Mutating an antibody Fv against a Pseudomonas Nudix hydrolase domain-containing protein

Target sequence: MSGKERRYKARATIICLRSGKVLLVRKKGGKWNFPGGTVEAGEQPVQAAARELEEETRLRCLGLLQLCSVEVGNIVHHVFTTQFDDYTEAVADNEIVACKWVRREQLDGTALTANATALMLRRLPALCAG

Starting Fv, numbered sequentially along the heavy (H:) and light (L:) chains: VH: QVQLKESGPGLVAPSQSLSITCTVSGFSITNAYFHWVRQPPGKGLEWLGMMWPGGVTLYNSALKSRLSISKDNSKSQVFLKMNSLQTDDTAMYYCASYHWDGSILLAYWGQGTSVTVSS VL: DIVMTQSPSSLAMSVGQKVTMNCKSSQSVLIEFLGINFLAWYQQKPGQSPKLLIYFASIRASGVPDRFIGSGSGTDFTLTISSVEAEDLADYFCQQTLKSPYTFGGGTKVEIK

All structures and effects on binding are computed rather than measured, reflecting how favorably each predicted interface is judged.

Problem. What does L:L34V/L:F56N, in CDR-L1 and CDR-L2, do to the starting design?

Solution. It is expected to hurt badly. L:L34 originally nestles among target I15, L17, L67, T81 and L124, and L:F56 rests on target L67. The candidate cannot be placed reliably. A shorter valine and a polar asparagine probably cover this hydrophobic surface poorly, though their effects cannot be separated.

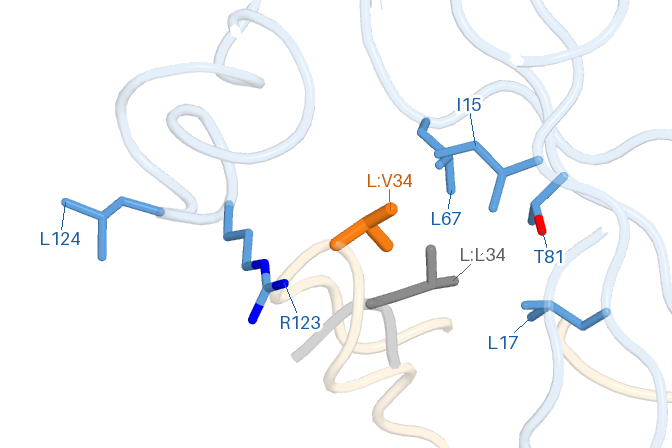
L:L34V near target I15, L17, L67 and L124, with the old side chain gray, the new one orange and target residues blue. These views use one predicted model apiece and draw its polar contacts as dashes; the text goes by what most predictions agree on, which may be fewer bonds.

Problem. How does the starting design respond to L:F33Q/L:I59L, in the same loops?

Solution. This pair is expected to hurt greatly, and its binding pose is uncertain. Beforehand, L:F33 lies against target I15, L17, V22, F34, R104, L107 and M120, while L:I59 meets target P125 and A129. Polar glutamine may suit the first, largely nonpolar patch poorly, but the leucine could also contribute.

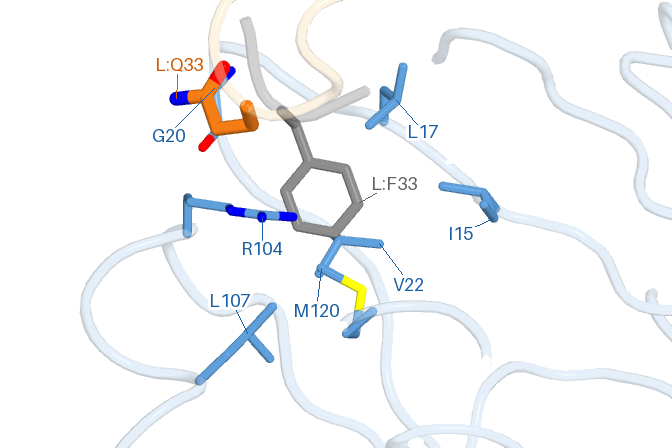
L:F33Q beside target L17, V22, R104 and M120.

Problem. What about H:Y33I/L:F33M, in CDR-H1 and CDR-L1?

Solution. Expect it to hurt severely, leaving the start as the running best. No dependable pose emerges. H:Y33 hydrogen-bonds to the backbone of target L64 and Q66, which an isoleucine side chain cannot do, and flexible methionine replaces the well-packed L:F33 ring. Either loss might matter.

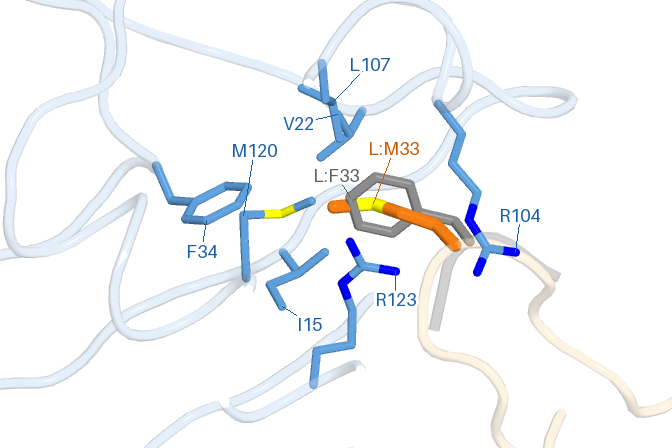
L:F33M among target I15, V22, R104 and M120.

Problem. What follows from H:W100F in CDR-H3?

Solution. The mutation is expected to help and is carried forward. Phenylalanine keeps tryptophan's packing against target Q66, L67 and C68 but gives up its hydrogen bond to the Q66 backbone. Nearby, H:S103 gains a backbone-to-backbone hydrogen bond with target S69. The smaller ring may let the loop settle better along this strand.

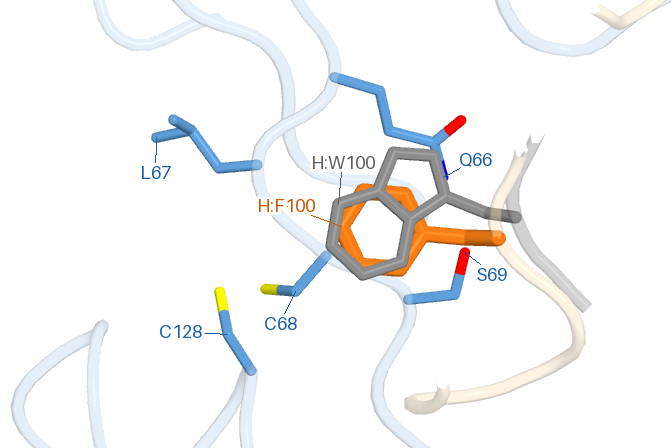
H:W100F along target Q66, L67, C68 and S69.

Problem. How does the framework mutation L:Y55R affect the running best?

Solution. It is expected to help, giving a new running best. Tyrosine only grazes target C128, whereas arginine hydrogen-bonds to the backbone of target L67. Its long, flexible side chain seems suited to reaching the strand, and the gain comes despite losing the bond between H:S103 and target S69.

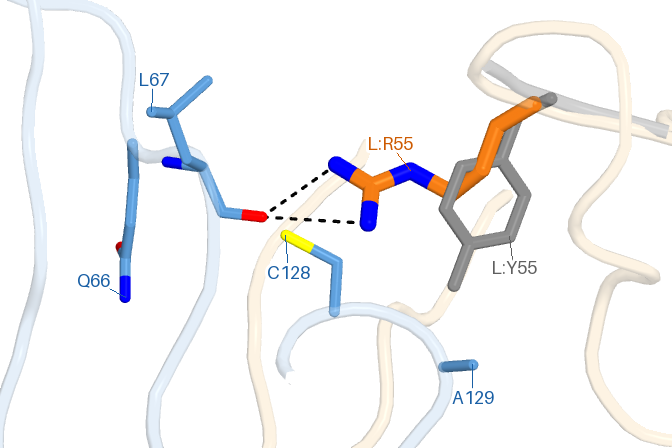
L:Y55R near target Q66, L67 and C128.

Problem. What happens with H:S103L/L:F56L, in CDR-H3 and CDR-L2?

Solution. Together they are expected to hurt substantially and are dropped. H:S103 merely brushes target S69, while its replacement packs against target E71 and V76. However, leucine at L:56 only skims target L67 and C128, where phenylalanine sat closely. The Fv shifts, and L:L34 loses target L67 and T81. The new packing apparently cannot offset disruption around L67.

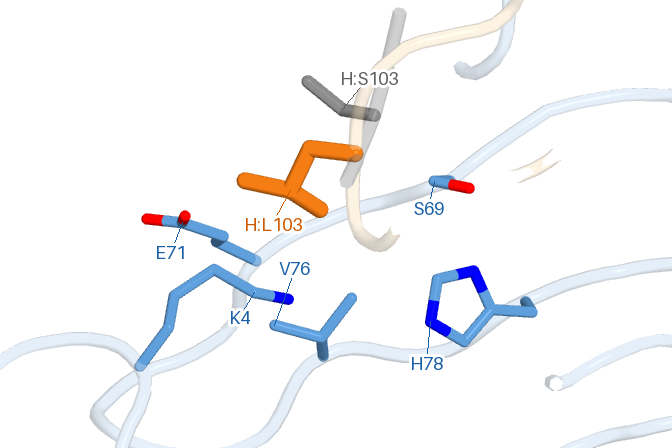
H:S103L with target S69, E71 and V76.

Problem. What does L:R55V do in the framework?

Solution. Valine is expected to hurt sharply, so arginine stays. The candidate has no trustworthy pose, but a short nonpolar side chain cannot reproduce the hydrogen bond to target L67, a plausible cause.

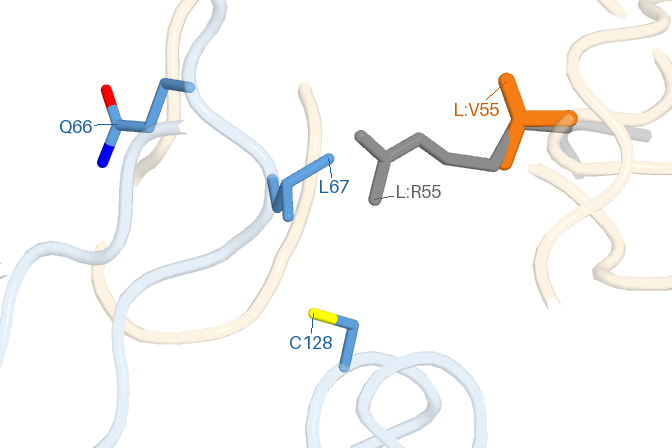
L:R55V beside target Q66, L67 and C128.

Problem. How does H:W52F/L:F33L, in CDR-H2 and CDR-L1, fare?

Solution. This candidate is expected to help and becomes the running best. H:F52 still lies on target G63 and L64, without tryptophan's hydrogen bond to the L64 backbone. L:L33 retains target L17, V22, R104 and M120, trading L107 for G20 and K21. Elsewhere, H:Y33 gains packing on target L64, while L:L34 loses target T81 and L:F38 loses target L65. Smaller hydrophobic side chains may fit more easily, but neither mutation can be credited alone.

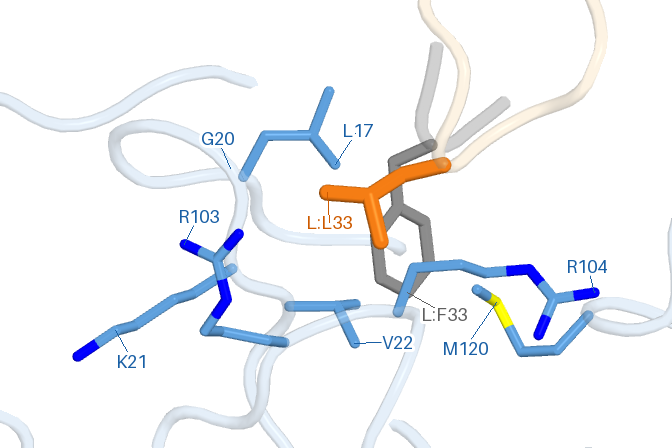
L:F33L among target L17, G20, K21, V22 and R104.

Problem. What is the effect of L:L34Y in CDR-L1?

Solution. It is expected to hurt, and leucine remains. Tyrosine keeps leucine's contacts with target I15, L17, L67 and L124, adds T81 and L121, and hydrogen-bonds to T81. Meanwhile, L:I36 exchanges target L67 for P125. The added contacts do not explain the result, though the bulky ring may displace its neighbor.

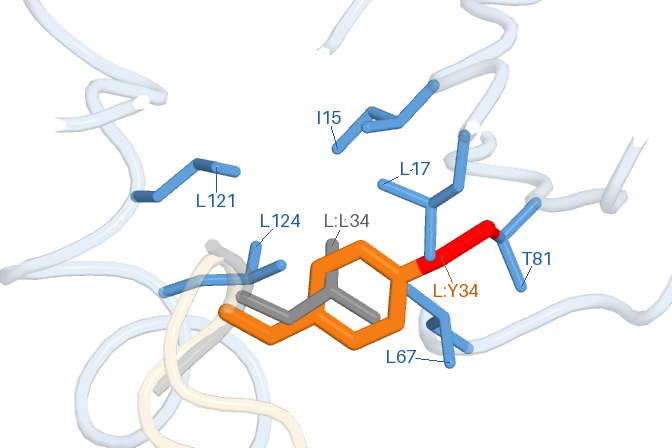
L:L34Y among target I15, L67, T81 and L121.

Problem. With H:F52 and L:L33 now present, what does L:R55V do?

Solution. Again it is expected to hurt badly. The hydrogen bond to target L67 disappears, valine finds no lasting partner, and the Fv moves, with L:F56 losing target C128. Arginine, which is retained, appears to help hold the orientation.

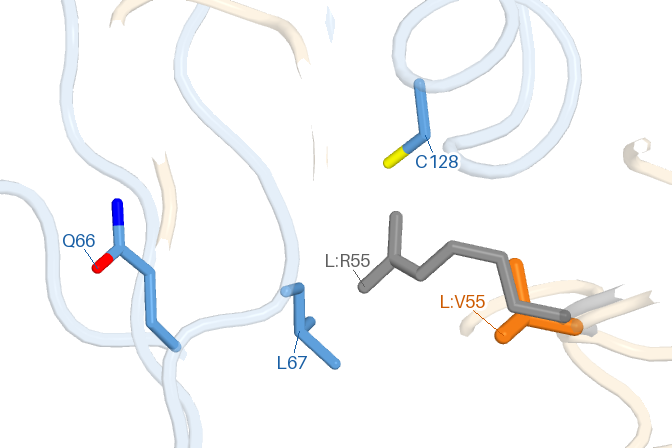
L:R55V near target Q66, L67 and C128.

Problem. How does L:L34R in CDR-L1 compare with the running best?

Solution. Arginine here is expected to hurt greatly and is not kept. Its contacts are unknown because the complex is not modelled with confidence. Leucine's partners, target I15, L17, L67 and L124, are all hydrophobic, so burying a charge among them is probably costly.

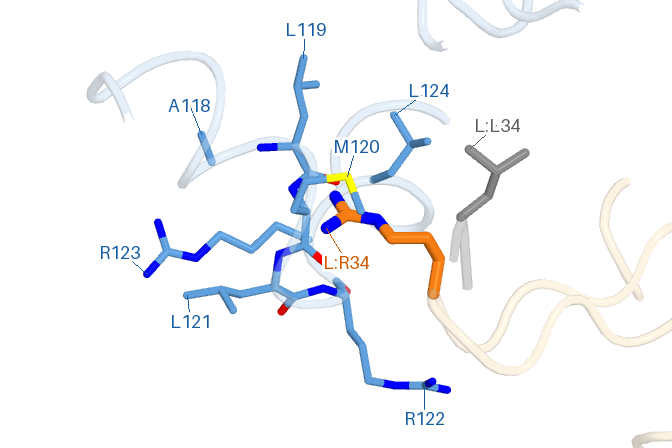
L:L34R with target M120, L121, R123 and L124.

Problem. What comes of H:F52P in CDR-H2?

Solution. Expect it to hurt, so phenylalanine stays. Proline makes no consistent contact where the ring covered target G63 and L64, and it may also reshape the loop. Gains elsewhere, including a backbone hydrogen bond between H:V56 and target L62, apparently fall short.

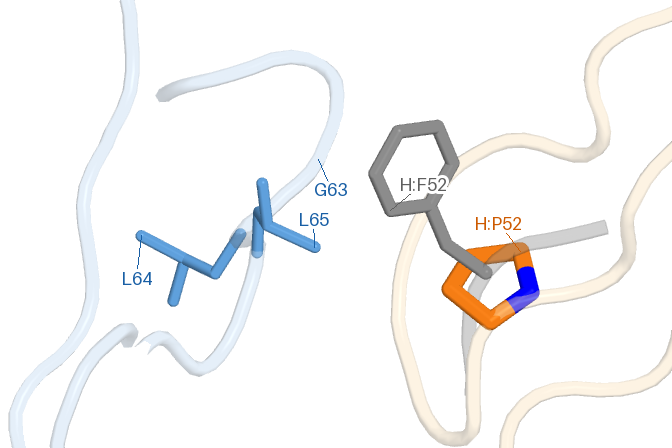
H:F52P beside target G63, L64 and L65.

Problem. What does H:F100W/H:S103T do in CDR-H3?

Solution. It is expected to make little difference, and the running best stands. Tryptophan covers target Q66, L67 and C68 as phenylalanine does. Threonine packs against target S69 and V70, where serine hardly reached S69, but L:F56 loses target C128. The mutations may offset each other, although threonine is never tested alone.

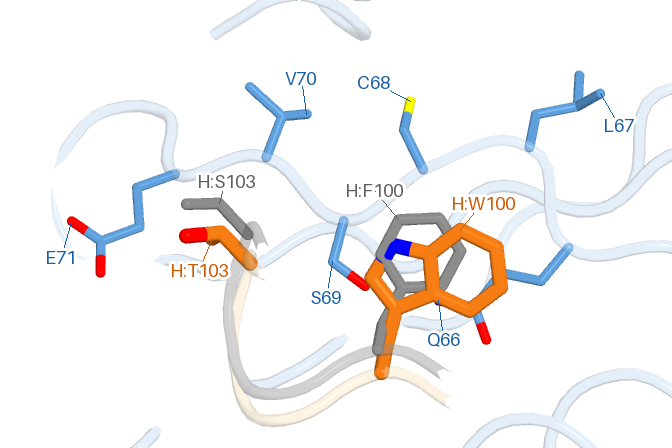
H:F100W/H:S103T along target Q66 through E71.

Problem. How does L:L33Y in CDR-L1 turn out?

Solution. Tyrosine is expected to hurt and is set aside. It keeps target L17, G20, V22 and R104 but loses leucine's contacts with K21 and M120. A larger ring with a polar tip may fit this patch less well.

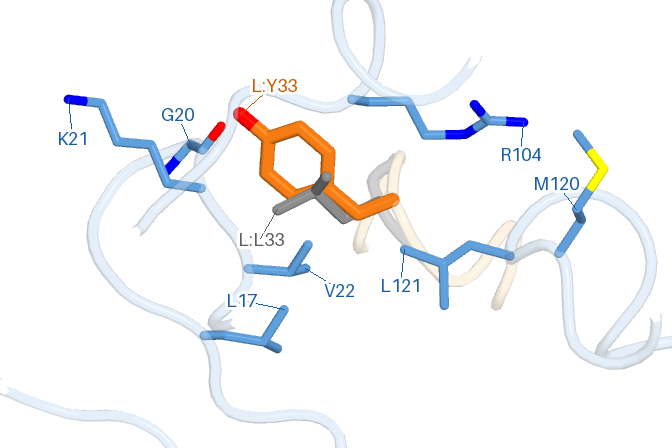
L:L33Y among target L17, K21, V22, R104 and M120.

The best design overall carries H:W52F/H:W100F/L:F33L/L:Y55R. Its interface is confidently modelled, and it is predicted to bind far better than the start.

Final sequence: VH: QVQLKESGPGLVAPSQSLSITCTVSGFSITNAYFHWVRQPPGKGLEWLGMMFPGGVTLYNSALKSRLSISKDNSKSQVFLKMNSLQTDDTAMYYCASYHFDGSILLAYWGQGTSVTVSS VL: DIVMTQSPSSLAMSVGQKVTMNCKSSQSVLIELLGINFLAWYQQKPGQSPKLLIRFASIRASGVPDRFIGSGSGTDFTLTISSVEAEDLADYFCQQTLKSPYTFGGGTKVEIK

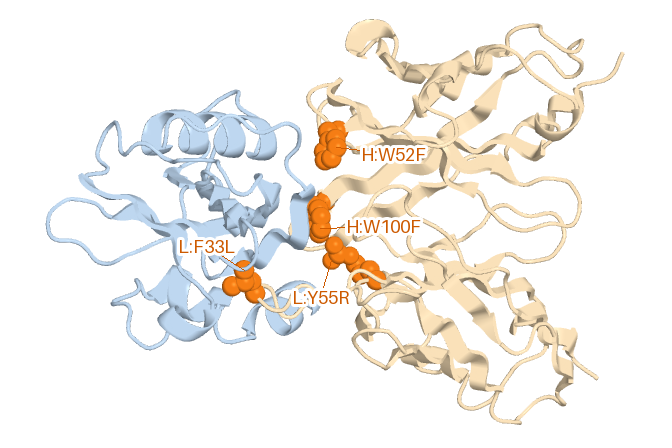
The whole final complex, with the target pale blue, the binder pale orange and side chains that differ from the start as orange spheres.

The predictions favor a binder that covers the target's hydrophobic surface around L17, L67 and L124 while hydrogen-bonding to its backbone from L64 to S69. Leucines at L:33 and L:34 supply nonpolar packing, supported by L:I31, L:I36, L:F38 and L:F56. Tyrosine at H:33 and arginine at L:55 supply hydrogen bonds, with the clearest evidence for the arginine. Phenylalanine suits H:52 and H:100, where aromatic packing appears sufficient without tryptophan's hydrogen bonds.

The predictions disfavor arginine at L:34, tyrosine at L:33 or L:34, valine at L:55 and proline at H:52. Paired mutations also suggest caution about removing the rings at H:33 and L:56, shortening L:34 or making L:33 polar. Extra contacts seem a poor trade when they cost packing on target L67.